# A nanobody against a cyanobacterial GUN4 domain

The binder, a nanobody of 126 residues, covered a surface of a GUN4 domain-containing protein from Cyanobacteriota that consisted mostly of loops, rich in aromatic and basic side chains and bordered by short stretches of helix. All structures and outcomes described here are computed predictions, plausible but never checked by experiment.

Target sequence: MSLSAPDSPSSATRPSNPSDPLSRLRSESPKNQLPLIRELASQGDSGLEVLMNFLLERKPESTPVEGRVYQSLMEANTPQTQDFLQTHFPTGVMALPTTDRVDYAPLQQLLGRQEFEAADKITSKLLCELAGAAAIARKWLYFTDVERFTEAELHTIDRLWRVYSEGKFGFSVQRDLWLGVGKNWDDLWPLIGWKNGNNWTRYPQEFIWNLSAPKGHLPLSNQLRGVRVMAALLNHPAWNQRG

Starting binder: QVQLQESGGGLVQAGGSLRLSCAASGNISSIKITGWYRQAPGKERELVASIDTEGYPDYADSVKGRFTISRDNAKNTVYLQMNSLKPEDTAVYYCAAIRATDYRIIFFTPNNIDYWGQGTQVTVSS

Backbone model:
């Protein structure tokens, strides 16, 4: 692809060559950057070098674009990419809040390696830790626990899921889909892949633990008490237009 | 590895009461939810009531106010007290249980039930 193959005969002095991979990656919208990152990752050491330079110059950005680059470098698993990530991104692309209550780092590590099933389990564990000892012991939430979560706590978990899923996963993504179907739960479940016909998707083997999953598929939430926990999560003040 | 044994079914006149019991045995420490499903002839199994290990109950709308689920942790038994019975309550009643040994996501639905009892018949005559 070129600059629309201009047929101008003039002496048009153009800015930097758009076919230069790094310049092209810099100039694309986030939506178009995602497939280009995959293309570059498939080109061996030269493409990986472009990605490493791009990620480094984007510091401290932590959007789904940086997440995708980080994951491509992890997938390549060369001595150079390993050294680069350990030197410049030892905990991942997203800065995590320091708190006495929970440790978010294991979740970022799992998401960076695209271990989505384990990341989902850790998400449930983190939420129970935020809720307190009773939730830890039972290993699921009551809706009243959710009402006590802070906006910052939910935003951190949500952003981790969005950053490392090309924007496909997260509570905020599930909420947007839910609102898009008029808050109708029966329309939401098949849209996010939690139900097929009259059958709920069986945990864990019927869930899709990769990016081929429907938008909003992860993280999972317990339906033990019907919709109460998920309703509390998606109605939480954290998502009131600010997020 | 877990066995669920129902008892207490039978024939009762409309307006009457029955109490079902579900005794659990085996490796029961991992059971998180126990409950009751029922199946009338020609219909799908439907949830009646469930109770978690902390004693929090949940009920189908069709039985609220008439049925009470409870548990006796010392006996590892869950009870369903059914009052004001109607002919439409006639069904085979199944005890059902779900276990979780980690932060497993649990949908308490027929295709996610880990253990079923063999069922007990409840017949409500008009």

Numbering runs sequentially along each chain, without an antibody scheme. At the start, the binder's CDR1 and CDR2 lay against target residues including Trp140, Tyr142, Leu224 and Arg225. CDR3 reached from the helix bearing the target's Lys121 to its loops around Trp200 and Gln223. Each candidate was built on the working design, the best so far, and compared with it.

## CDR3 and the target's loops

The first candidate carried A100I, at a CDR3 alanine that had no stable contact with the target. The substitution was predicted to be affinity-enhancing. Ile100 rested against the target's Lys139 and Trp140, although the binder's Asp52 left Trp140 and its Ile106 lost a backbone hydrogen bond to Leu224. The larger hydrophobic side chain probably filled space that alanine could not reach. A100I entered the working design.

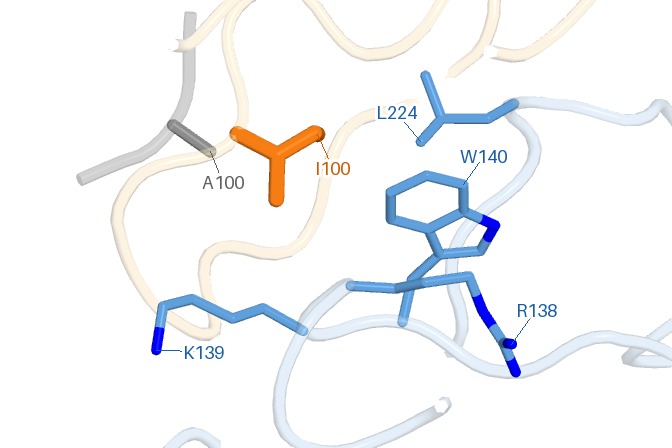
A100I beside the target's Lys139, Trp140 and Leu224, with the old side chain gray, the new one orange and target residues blue. These views use one predicted model apiece and draw its polar contacts as dashes; some don't hold up in repeat predictions, and the text doesn't count them.

I105D put a charge in place of a CDR3 isoleucine that lay against the target's Tyr203, Leu220, Ser221 and Asn222. With it, the modelled binder plausibly bound about as well as before. Asp105 found no lasting partner, while the binder's Ser50 gained a hydrogen bond to the target's Arg225. Either that bond compensated or the isoleucine's packing had contributed little. The working design kept Ile105.

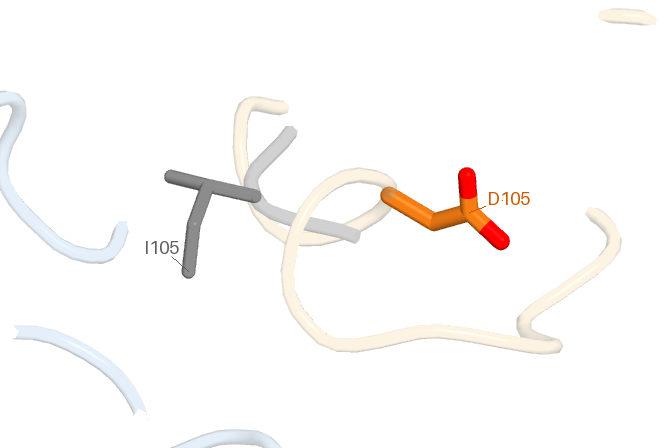
I105D, with the old binder superimposed on the new pose and no target residue near enough to draw.

T101Y enlarged a CDR3 threonine that only grazed the target's Lys139. The bottom line was essentially unchanged predicted binding. Tyrosine also just brushed Lys139, suggesting that the ring had little to rest on. Elsewhere, the binder's Ile100 reached Leu224 and its Ile106 formed a backbone hydrogen bond to Asn222, to no evident benefit. Thr101 stayed.

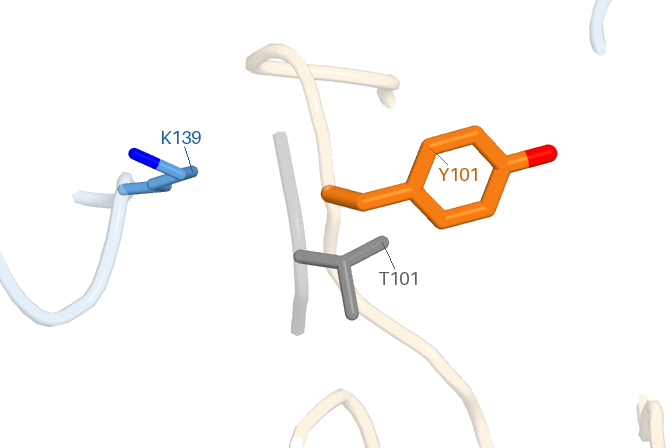
T101Y next to the target's Lys139.

The next candidate combined T101Q, at that same threonine, with F108L, at a CDR3 phenylalanine that lightly touched the target's Gln223 and Leu224. The pair was classed as affinity-neutral in the prediction. Gln101 remained marginal to Lys139, and Leu108 settled against Leu224. The binder's Ile106 gained the bond to Asn222, while its Ile105 lost contact with Ser221. These small changes may have cancelled, and neither substitution was kept.

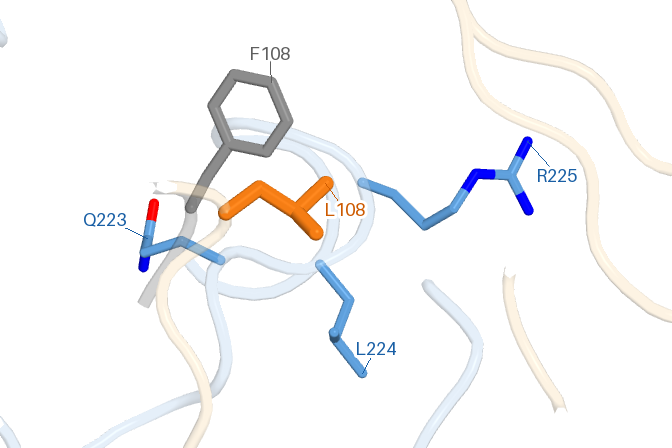
F108L beside the target's Gln223, Leu224 and Arg225.

N111V replaced a CDR3 asparagine that leaned on the target's Arg202. With valine in place, the binder was expected to bind much the same. Val111 contacted both Trp200 and Arg202 and made a backbone hydrogen bond to the latter, while the binder's Asp52 stopped packing against Tyr142. A compact side chain apparently fitted here without needing an amide. Asn111 was retained.

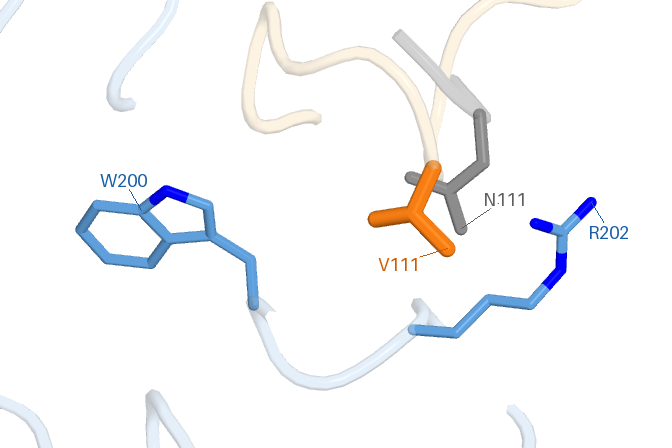
N111V with the target's Trp200 and Arg202.

## CDR1, CDR2 and their pairings with CDR3

Y56F and D102Y came together. In CDR2, Tyr56 had lain against the target's Tyr142 and hydrogen-bonded through its backbone to Arg225; in CDR3, Asp102 had formed a salt bridge with Lys121. The bottom line was much poorer predicted binding, and the pair was dropped. The model could not place the binder reliably, so no new contacts could be read. Losing the salt bridge seemed the likelier cause, since phenylalanine keeps tyrosine's ring and backbone, but neither substitution was tested alone.

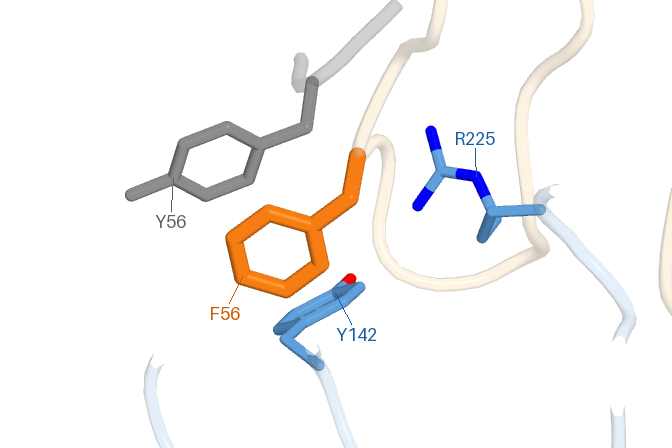
Y56F near the target's Tyr142 and Arg225.

E54R altered a CDR2 glutamate that skimmed the target's Arg138 and Tyr142, and the accompanying N111G removed the side chain resting on Arg202. This candidate was predicted to be affinity-reducing and was set aside. Its placement was also uncertain. An arginine near Arg138 could have been repelled, and glycine could have loosened CDR3, but the two effects could not be separated.

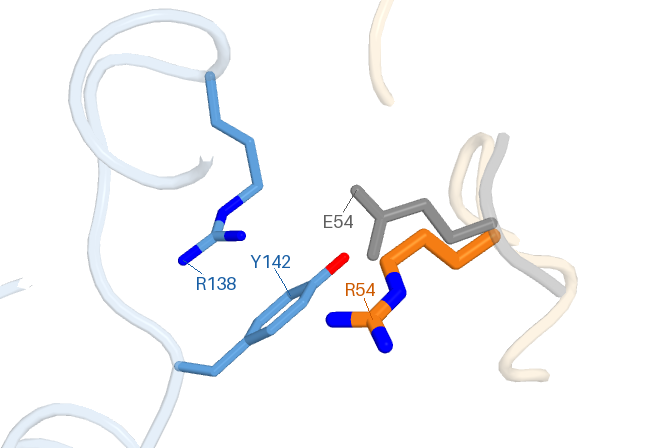
E54R near the target's Arg138 and Tyr142.

E54D shortened the same glutamate, while I105V trimmed the isoleucine lying against the target's Tyr203 and Leu220 to Asn222. With both in place, the modelled binder plausibly bound better. Asp54 still only skimmed Arg138 and Tyr142, and Val105 kept its neighbours except Tyr203. The contacts did not explain the gain or show which substitution supplied it. Both joined A100I in the working design.

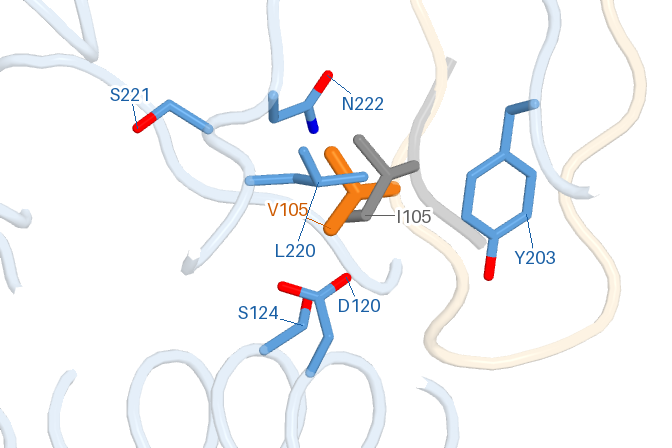
I105V among target residues including Tyr203, Leu220, Ser221 and Asn222.

K32F changed a CDR1 lysine that lay on the target's Trp140. It came with N111Y, at an asparagine that in this design hydrogen-bonded to the backbone of Trp200 and, through its own backbone, to Arg202. The bottom line was poorer predicted binding. Phe32 touched Arg138 and Trp140, while Tyr111 rested on Arg202 without either bond. The binder's Tyr56 gained packing on Arg225, and its Val105 traded Ser221 for Tyr203. The lost bonds may have mattered, though the phenylalanine could equally have been responsible. Neither was adopted.

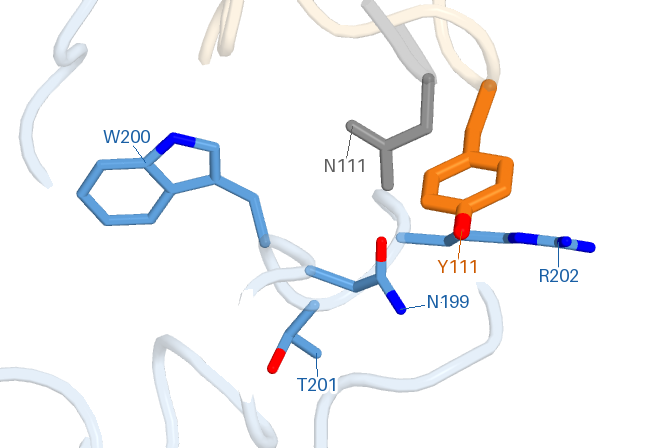
N111Y against the target's loop from Asn199 to Arg202.

## CDR3 between the Lys121 helix and the Gln223 loop

Y103R replaced a CDR3 tyrosine that nestled against the target's Ser124, Lys125, Cys128 and Lys139 and hydrogen-bonded to the backbone of Ile136. It was predicted to be strongly affinity-reducing, and no dependable binding pose emerged. Arginine probably could not reproduce the ring's fit, and it would have brought positive charge between target lysines. Tyr103 stayed.

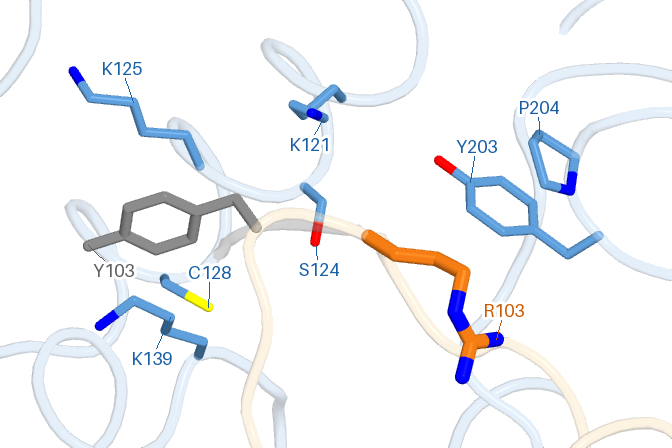
Y103R superimposed on the earlier design's pose, near the target's Ser124, Lys125, Cys128 and Lys139.

I106H changed a CDR3 isoleucine that packed against the target's Leu224 and shared a backbone hydrogen bond with Gln223. With histidine in place, the binder was expected to bind far better. His106 kept the bond but gave up the packing. Elsewhere, the binder's Asp58 bonded to the backbone of Gly226, Ile100 reached Leu224 and Arg104 met Lys121, while Ile33 left Trp140. Since histidine added no contact itself, it may have helped by letting the surrounding loops settle differently. I106H was carried forward.

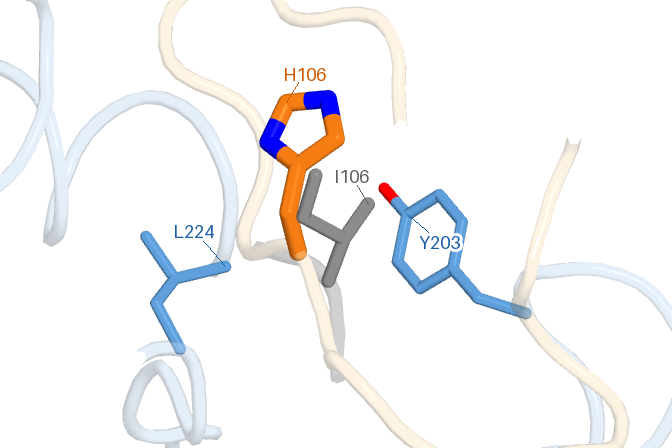
I106H with the target's Tyr203 and Leu224.

K32F, at the lysine on the target's Trp140, was next paired with N112Q, at a CDR3 asparagine that hydrogen-bonded to the backbones of Thr201 and Tyr203. The bottom line was far poorer predicted binding, with a shifted pose. Phe32 lay on Leu224, and Gln112 kept only the Tyr203 bond. Despite new packing elsewhere, the binder lost contacts including Asp52's hydrogen bond to Tyr142 and Ile33's hold on Leu224. The longer amide may have mismatched the target loop, or the phenylalanine may have displaced CDR1. Both were discarded.

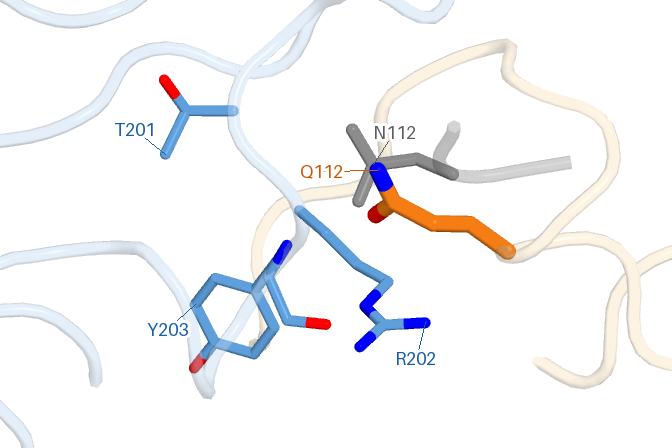
N112Q beside the target's Thr201, Arg202 and Tyr203.

Y103Q and V105Y altered the tyrosine seated by the target's Lys125 and Cys128 and the valine against Leu220 to Asn222. Together they were predicted to be strongly affinity-reducing. Gln103 moved to the target's Tyr203, and Tyr105 only grazed Ser124 and Asn222. CDR2 gained polar contacts with Arg225 but lost hydrogen bonds to Tyr142 and Gly226. Losing the ring at 103 would fit the Y103R result, although bulk at 105 may also have hurt. The working design stood.

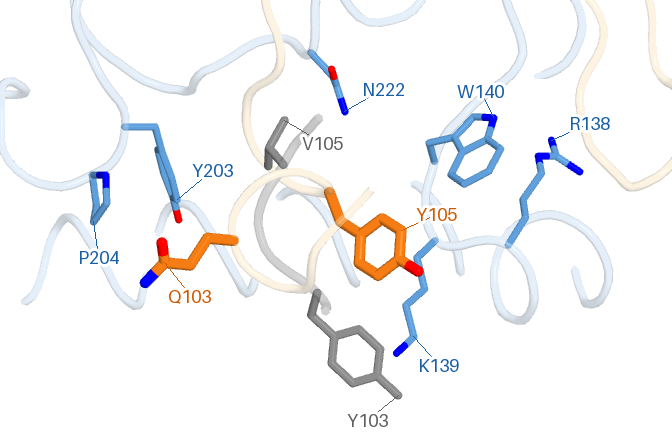
V105Y and Y103Q, with the old binder superimposed on the new pose, near the target's Lys139, Trp140, Tyr203 and Asn222.

F107P replaced a CDR3 phenylalanine surrounded by the target's Tyr203, Phe207, Leu220 and Gln223. With proline there, the modelled binder plausibly bound far worse. Pro107 reached only Trp200 and Gln223. CDR2 again gained bonds to Arg225, but the binder lost Asp58's bond to Gly226 and Tyr103's to Ser124. Proline probably left the hydrophobic pocket underfilled and constrained the backbone. Phe107 was kept.

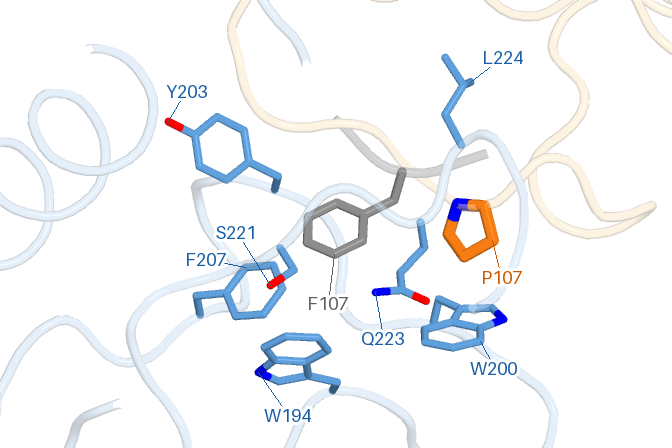
F107P among target residues including Trp200, Tyr203, Phe207 and Gln223.

## What the target wants

The best design carried A100I, E54D, I105V and I106H. It was predicted to bind far better than the starting nanobody, with a confidently modelled interface.

Final binder: QVQLQESGGGLVQAGGSLRLSCAASGNISSIKITGWYRQAPGKERELVASIDTDGYPDYADSVKGRFTISRDNAKNTVYLQMNSLKPEDTAVYYCAAIRITDYRVHFFTPNNIDYWGQGTQVTVSS

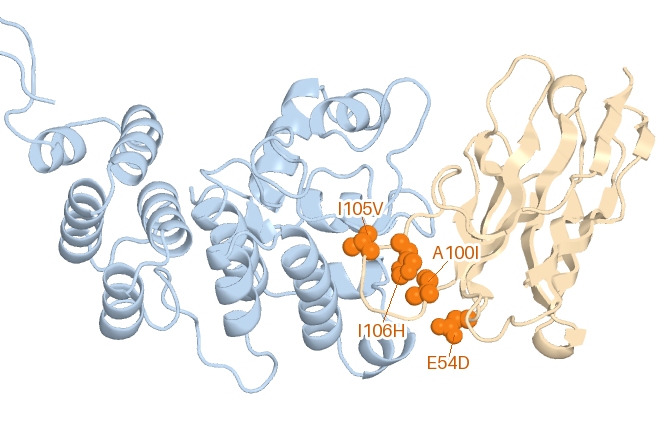
The final complex, with the target pale blue, the binder pale orange and side chains that differ from the start as orange spheres.

The predictions favored aromatic anchors in the binder's CDR3: Tyr103 against the target's Lys125 and Cys128, and Phe107 in the pocket by Tyr203 and Phe207. They also favored a branched hydrophobe at 100, over Trp140 and Leu224, and histidine at 106, whose backbone paired with Gln223. Binder positions 101, 105 and 111 tolerated some change, though tyrosine at 105 or 111 and glycine at 111 appeared only in poorer candidates.

Acidic binder residues appeared to suit the target's basic rim, with Asp102 meeting Lys121, Asp58 meeting Arg228, and Asp52 and Asp54 hydrogen-bonding to Tyr142. The clearest predicted things to avoid were arginine at 103 and proline at 107. Paired substitutions argued more tentatively for keeping the binder's Lys32, Tyr56, Asp102 and Asn112, and against a positive charge at 54.